Recognition of a Clostridial DUF5348 Protein by a Nanobody

The target is a DUF5348 domain-containing protein from Clostridia, possibly a single domain of it, with this sequence: MREGRLGYNSSNRRYGILSSDLWIDTGLHCGECLQILMDGKWVQTRMEMDAARNWYLVGTPYRGDLEYIQARI

The binder is a 121-residue nanobody that starts as: EVQLVESGGRLVRTGGSLRLSCAASGRLSDLSHVGWFRQAPGKEREVVAAISMRSGRTWHADFVKGRFTISRDNAKNTVYLQMNSLKPEDTAVYYCAALELRADGSIRSYWGQGTQVTVSS

This is the structural model for those sequences.
Amino acid sequence: MREGRLGYNSSNRRYGILSSDLWIDTGLHCGECLQILMDGKWVQTRMEMDAARNWYLVGTPYRGDLEYIQARI
Amino acid sequence: EVQLVESGGRLVRTGGSLRLSCAASGRLSDLSHVGWFRQAPGKEREVVAAISMRSGRTWHADFVKGRFTISRDNAKNTVYLQMNSLKPEDTAVYYCAALELRADGSIRSYWGQGTQVTVSS
Repeated sequence: MREGRLGYNSSNRRYGILSSDLWIDTGLHCGECLQILMDGKWVQTRMEMDAARNWYLVGTPYRGDLEYIQARI
Repeated sequence: EVQLVESGGRLVRTGGSLRLSCAASGRLSDLSHVGWFRQAPGKEREVVAAISMRSGRTWHADFVKGRFTISRDNAKNTVYLQMNSLKPEDTAVYYCAALELRADGSIRSYWGQGTQVTVSS
């Protein structure tokens, strides 16, 4: 699995995954699954975009401002 | 380190309105998001609404669109859920949750004990 921190990629307006300042994924698409580290566990979620064009993580209160979250795909 | 206390849940009639409160105390500076969840008997817990503590941006689930509104009062460290046009399907325990984004990128969650909302027909 590829692991790093979520970062907003302004060139494609998607959240990708950064490791040591390198894009290991340049931007997740709507419907793509990922895991985030929550309360000591890797929790499955999905990256989606709402009608207001905000990226969010399904089943969580994360709506926009997704930078720095530890994630893996 | 973060304590959340929900209040305001009660019995109301269909079509009624109710405001839930979530009072937060403790070390609040690292909270990234606060949200309202609900869980009805025999169903999975689901996110109802959320607010970003950094931007103030709000979000509401499609099943409450136009009926519920999340807001906050920074002076009181309190997040609200205004619930209008209530339906029996809204009957659930409502939970407030806060998410801390830690420096290593891991997330810590904090939960209140829940407040019961019951909507009678």

The target's site combines strand residues, including Arg5, Ile36 to Met38 and Tyr68 to Gln70, with loop residues, notably Asp39 and Gly59 to Gly64. The binder's CDR3 loop meets the strands, while CDR1, CDR2 and part of the framework face the target loop around Pro61.

All structures and binding effects described here are computed predictions rather than measurements. Numbering is sequential along each chain and follows no antibody scheme. Each variant carries mutations of the template, the best binder so far, and is compared with it.

1. Isoleucine 107 to tryptophan is paired with serine 109 to asparagine. In CDR3, Ile107 lies against target Ile36, Met38 and Tyr62 and forms backbone hydrogen bonds with Leu37 and Asp39, while binder Ser109 also bonds to Asp39. If these mutations are made, binding is likely to be far poorer. No reliable pose emerges. The indole may be too bulky, although the asparagine could share responsibility.

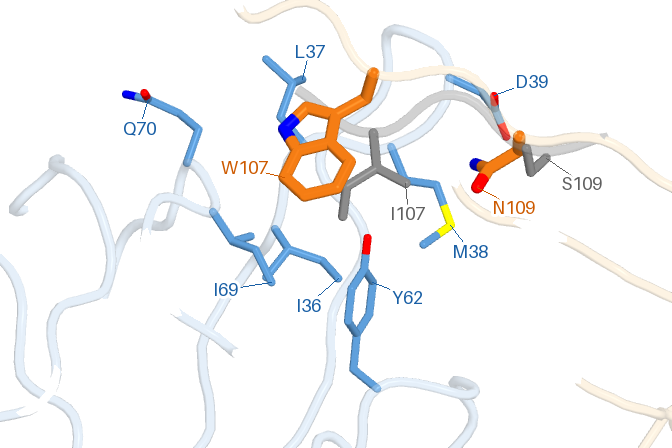
Isoleucine 107 to tryptophan and serine 109 to asparagine are overlaid on the template's pose, with old side chains gray, new ones orange and target residues, including Met38, Asp39 and Tyr62, blue. In every panel, a dashed line is a polar contact in that particular model; the text counts only contacts that most of the models share.

2. Arginine 108 to lysine changes a CDR3 residue that only grazes target Asp39. Per the model, the mutation probably leaves recognition intact, and the template stays. Lysine keeps both the positive charge and the marginal contact, which may be why little changes.

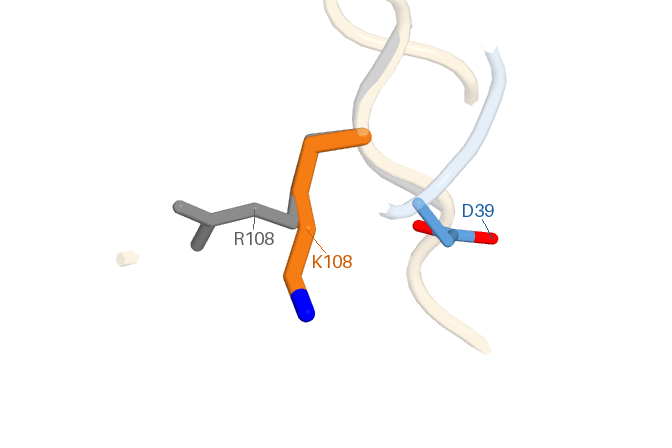
Arginine 108 to lysine is shown beside target Asp39.

3. Alanine 103 to phenylalanine enlarges a CDR3 residue whose backbone hydrogen-bonds to target Arg5. Scoring suggests essentially unchanged binding, and the mutation is not kept. The backbone bond persists, and the ring apparently finds no partner.

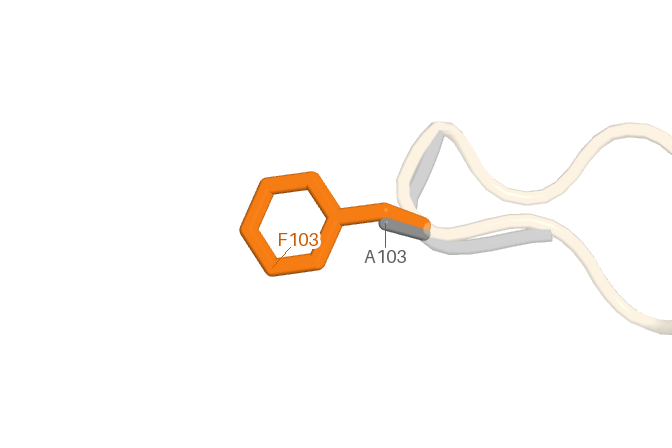
Alanine 103 to phenylalanine is shown with no target residue near enough to draw.

4. Isoleucine 107 to methionine alters the side chain lying against target Ile36, Met38 and Tyr62. If it is introduced, the predicted verdict is severe impairment. Methionine keeps the backbone bonds but trades target Ile36 for Ile69, and binder Ser32, His33 and Val47 lose contacts with the target loop. A flexible, unbranched chain may seat the binder less well than isoleucine does.

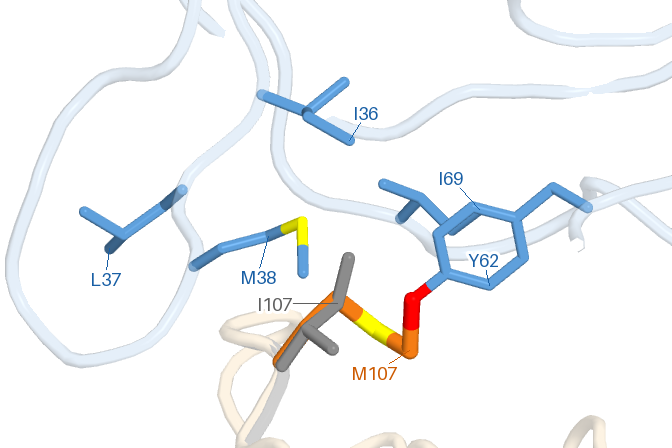
Isoleucine 107 to methionine is shown among target Ile36, Met38, Tyr62 and Ile69.

5. Serine 32 to threonine adds a methyl group to a CDR1 residue that hydrogen-bonds to target Tyr62. Set against the template, the variant is predicted to bind about equally, and it is not adopted. Threonine merely brushes Tyr62, suggesting that the hydrogen bond contributes little.

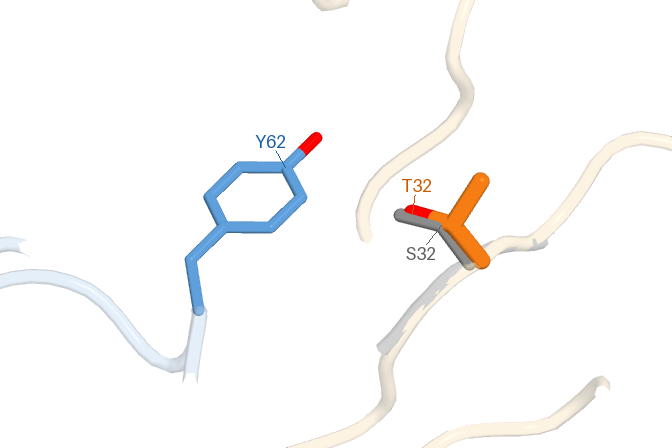
Serine 32 to threonine is shown beside target Tyr62.

6. Histidine 33 to tyrosine in CDR1 accompanies arginine 102 to leucine in CDR3. His33 rests on target Pro61 and Tyr62 and bonds to the Gly64 backbone, while binder Arg102 skims target Arg5. The pair is expected to strengthen the complex, and this variant becomes the template. Tyr33 keeps those contacts and adds packing against target Arg63 and a hydrogen bond to its backbone, whereas Leu102 has no lasting contact. Binder Arg57 gains a bond to the same backbone and a salt bridge to target Asp65, which releases binder Ser52 and Ser55. The larger ring plausibly covers the loop better, but neither mutation is tested alone.

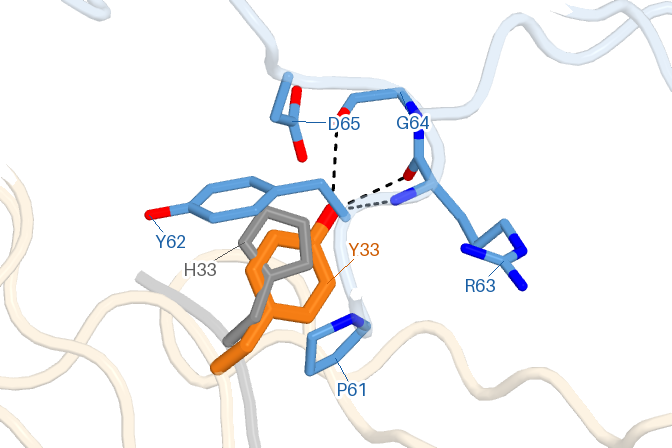
Histidine 33 to tyrosine is shown against target Pro61 through Asp65.

7. Glutamate 100 to aspartate is combined with arginine 108 to lysine, both in CDR3. Glu100 has no steady partner, and Arg108 grazes target Asp39. If both are made, binding is likely to be better, so both are carried forward. Asp100 just reaches target Tyr62, and Lys108 remains marginal. Binder Trp59 gains packing and a hydrogen bond at target Pro61, and binder Ser32 exchanges its bond to Tyr62 for packing, while binder Tyr33 and Arg57 lose their bonds to target Gly64 and Arg63, respectively. Since lysine alone is neutral in variant 2, the shorter acid may be responsible, perhaps acting indirectly.

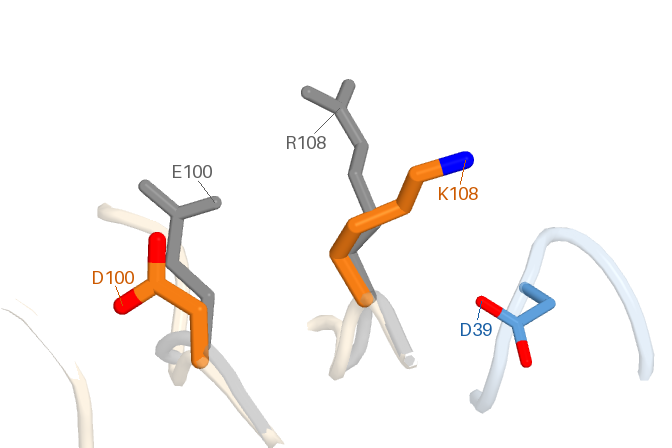
Glutamate 100 to aspartate and arginine 108 to lysine are shown with target Asp39.

8. Glycine 105 to arginine adds a side chain where the CDR3 backbone pairs with that of target Gln70. Per the model, recognition probably stays about the same, and glycine is retained. Arginine preserves the pairing, lies along target Arg5, Tyr68 and Gln70, and forms a further bond to Gln70. Binder Ala103 loses its bond to Arg5, which may offset these gains.

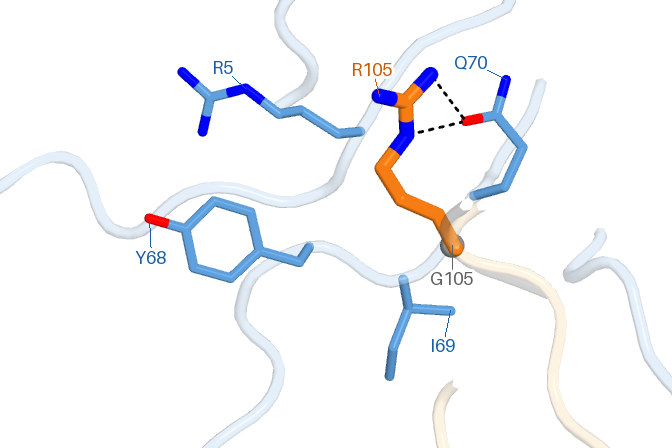
Glycine 105 to arginine is shown with target Arg5, Tyr68 and Gln70.

9. Tyrosine 33 to histidine comes with aspartate 100 to glycine. Tyr33 covers target Pro61 and Tyr62 and bonds to the Arg63 backbone, while binder Asp100 lightly touches Tyr62. Scoring suggests much poorer binding. His33 keeps these contacts and adds target Gly64 and Asp65, and Gly100 stays marginal, but binder Trp59 leaves Pro61 and binder Ser32 stops packing against Tyr62. The smaller ring, a more flexible CDR3, or both could be responsible.

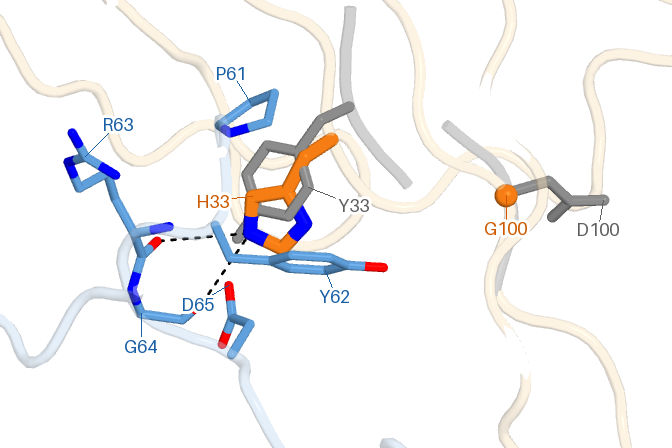
Tyrosine 33 to histidine and aspartate 100 to glycine are shown with target Pro61 through Asp65.

10. Glycine 35 to alanine alters a CDR1 position with no stable target contact. If it is introduced, the predicted verdict is improvement, and Ala35 joins the template. The new methyl group meets target Pro61, although binder Phe37 loses that contact and binder Leu101 leaves target Tyr68. Alanine probably fills a small gap beside the nonpolar proline ring.

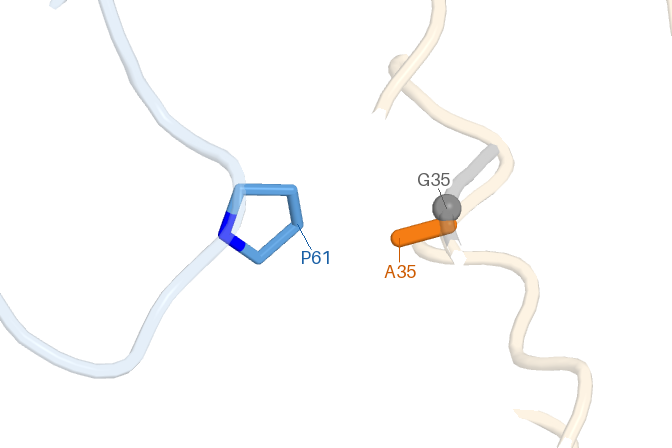
Glycine 35 to alanine is shown beside target Pro61.

11. Serine 32 to leucine is joined by isoleucine 107 to tyrosine. Both original side chains touch target Tyr62, and Ile107 also meets target Met38. Compared with the template, the variant is predicted to bind far more weakly. It cannot be placed with confidence. As in variant 1, an aromatic ring at 107 may crowd the site, though the leucine's effect cannot be separated.

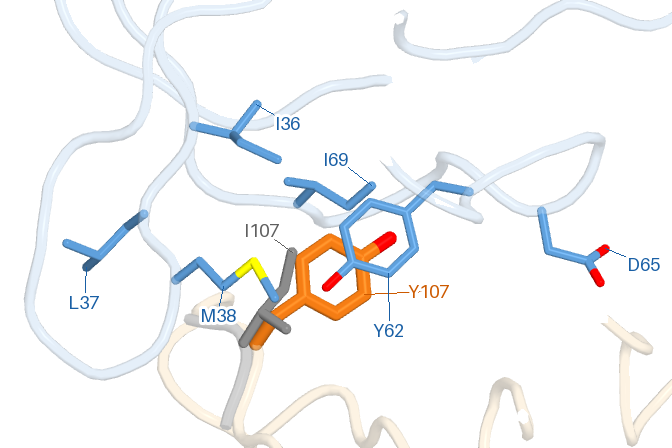
Isoleucine 107 to tyrosine is shown among target Ile36, Met38, Tyr62 and Ile69.

12. Glycine 105 to serine changes the backbone partner of target Gln70. The mutation is expected to weaken the complex greatly. Serine keeps the pairing, touches target Arg5 and Gln70 and bonds to the Tyr68 backbone, while binder Ala103 loses its bond to Arg5. Arginine causes the same loss yet is tolerated in an earlier template, so the contacts do not explain this result.

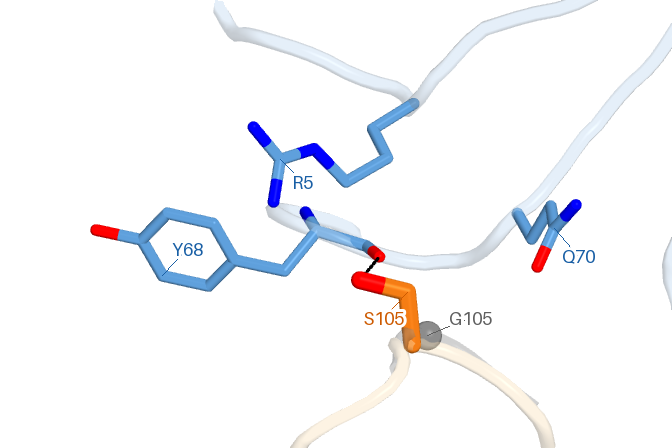
Glycine 105 to serine is shown with target Arg5, Tyr68 and Gln70.

13. Serine 32 to aspartate and alanine 35 to leucine change CDR1 residues that touch target Tyr62 and Pro61, respectively. If both are made, binding is likely to be far poorer. No dependable pose is found. Leucine may overfill the space that suits alanine, or aspartate may bury a charge against the aromatic ring.

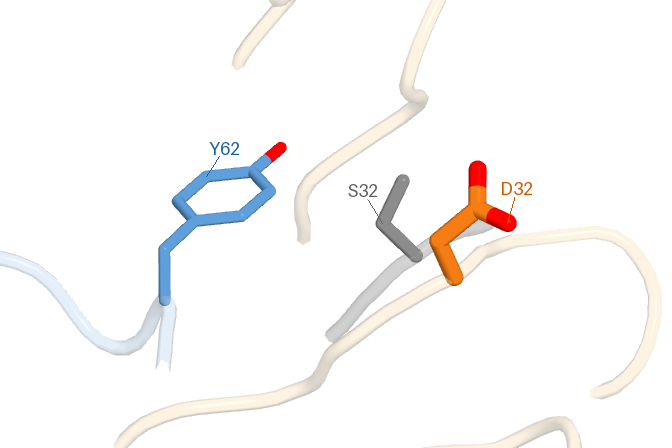
Serine 32 to aspartate is overlaid on the template's pose beside target Tyr62.

14. Tyrosine 33 to histidine is paired with isoleucine 107 to leucine. Tyr33 engages target Pro61 through Arg63, and Ile107 sits against target Met38 and Tyr62. Per the model, the pair probably impairs recognition severely. Leu107 keeps its contacts and adds target Ile69, but His33 lacks the Arg63 bond and binder Trp59 leaves Pro61. Leucine's reach toward Ile69 recalls methionine and hints that shape matters here, although histidine may also contribute.

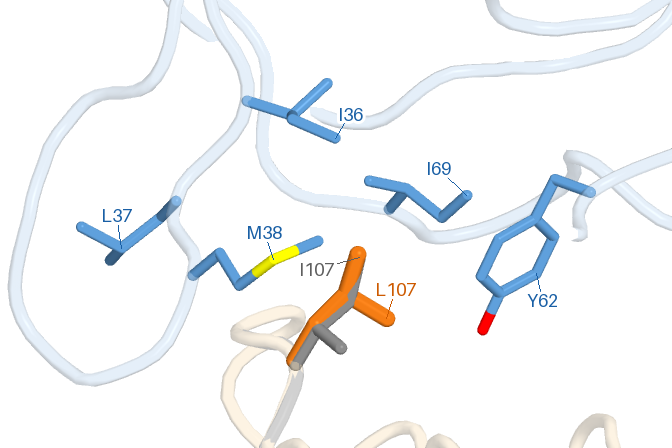
Isoleucine 107 to leucine is shown among target Ile36, Met38, Tyr62 and Ile69.

15. Leucine 99 to arginine replaces a CDR3 side chain resting on target Pro61 and Tyr62. Scoring suggests much poorer binding. The pose becomes uncertain, presumably because a long, charged side chain is costly to bury against these rings.

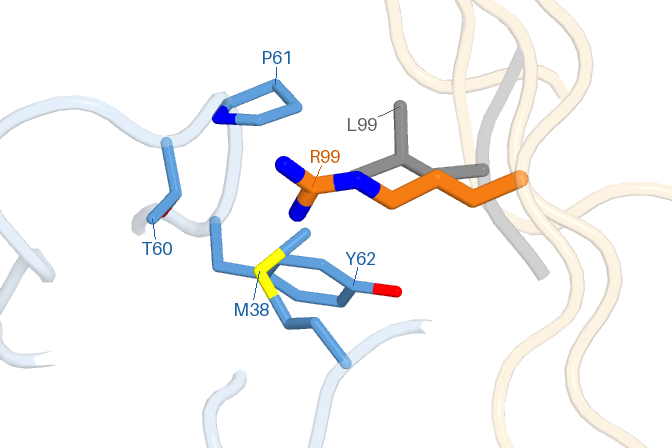
Leucine 99 to arginine is overlaid on the template's pose near target Met38, Pro61 and Tyr62.

16. Tryptophan 59 to serine accompanies serine 109 to histidine. In CDR2, Trp59 lies against target Pro61 and Arg63 and bonds to the Pro61 backbone, while binder Ser109 bonds to target Asp39. If both are introduced, the predicted verdict is severe impairment. His109 keeps those bonds and adds target Met38, but Ser59 reaches only Arg63, and binder Val47 leaves target Gly59 and Thr60. Loss of the broad indole is the likelier cause, though it is not isolated.

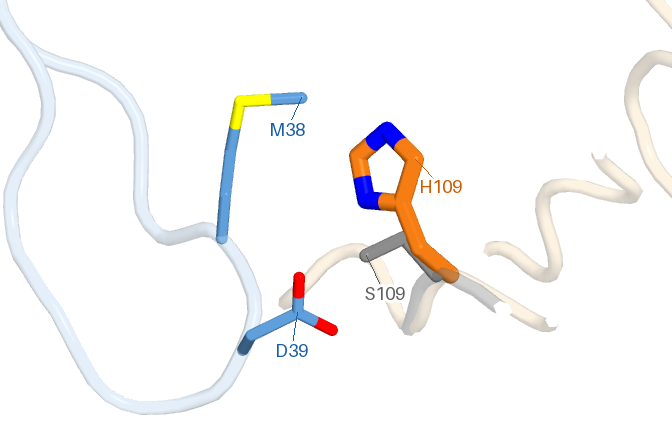
Serine 109 to histidine is shown with target Met38 and Asp39.

17. Tyrosine 33 to histidine and leucine 99 to alanine change residues that both cover target Pro61 and Tyr62. Against the template, the variant is predicted to bind far more weakly. His33 bonds to target Gly64 instead of Arg63, Ala99 reaches only Tyr62, and binder Val47 and Ala50 lose their hold on the target loop, although binder Phe37 makes contact there. Thinner packing around Pro61 is a plausible cause, to which either mutation may contribute.

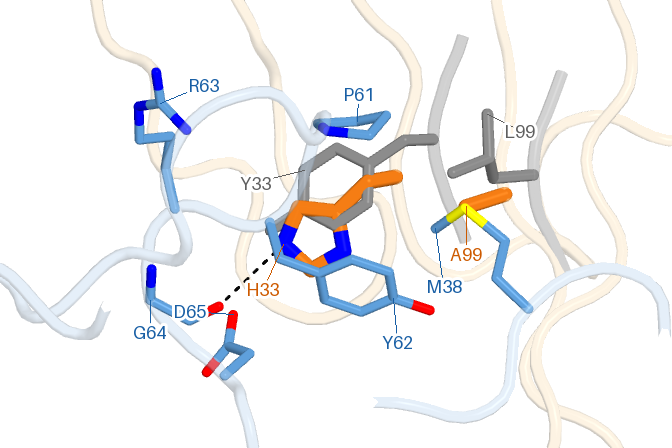
Tyrosine 33 to histidine and leucine 99 to alanine are shown with target Met38 and Pro61 through Asp65.

The best design is variant 10, predicted to bind far better than the start. It carries Tyr33, Ala35, Asp100, Leu102 and Lys108, in this sequence: EVQLVESGGRLVRTGGSLRLSCAASGRLSDLSYVAWFRQAPGKEREVVAAISMRSGRTWHADFVKGRFTISRDNAKNTVYLQMNSLKPEDTAVYYCAALDLLADGSIKSYWGQGTQVTVSS

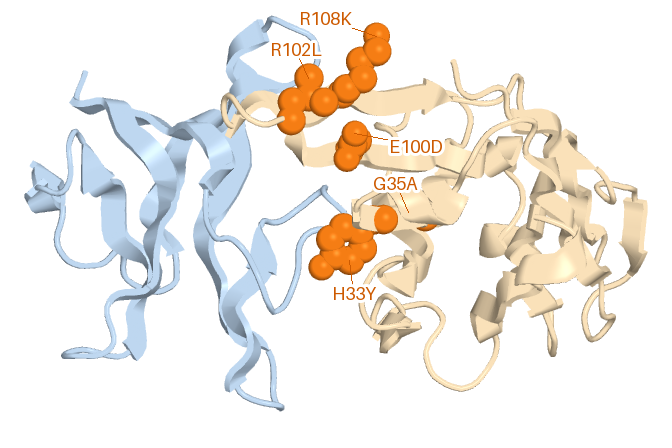
The whole final complex shows the target in pale blue, the binder in pale orange and the side chains that differ from the start as orange spheres.

The predictions favor a binder that closely encloses target Pro61 and Tyr62 with nonpolar and aromatic side chains. In the binder, this means alanine at 35, leucine at 99 and, on the evidence of paired mutations, tyrosine at 33 and tryptophan at 59, whose side chains also hydrogen-bond to the target backbone. Aspartate at 100 may help indirectly.

Along the target's strands, the predictions favor backbone hydrogen bonds from CDR3, with isoleucine at binder position 107 and glycine at 105, where arginine is also tolerated. Threonine at 32, phenylalanine at 103 and lysine at 108 make little difference alone. The clearest things to avoid are arginine at 99, serine at 105 and methionine at 107. Paired mutations also caution against leucine or aromatic rings at 107, bulk at 35, and smaller side chains at 33, 59 and 99.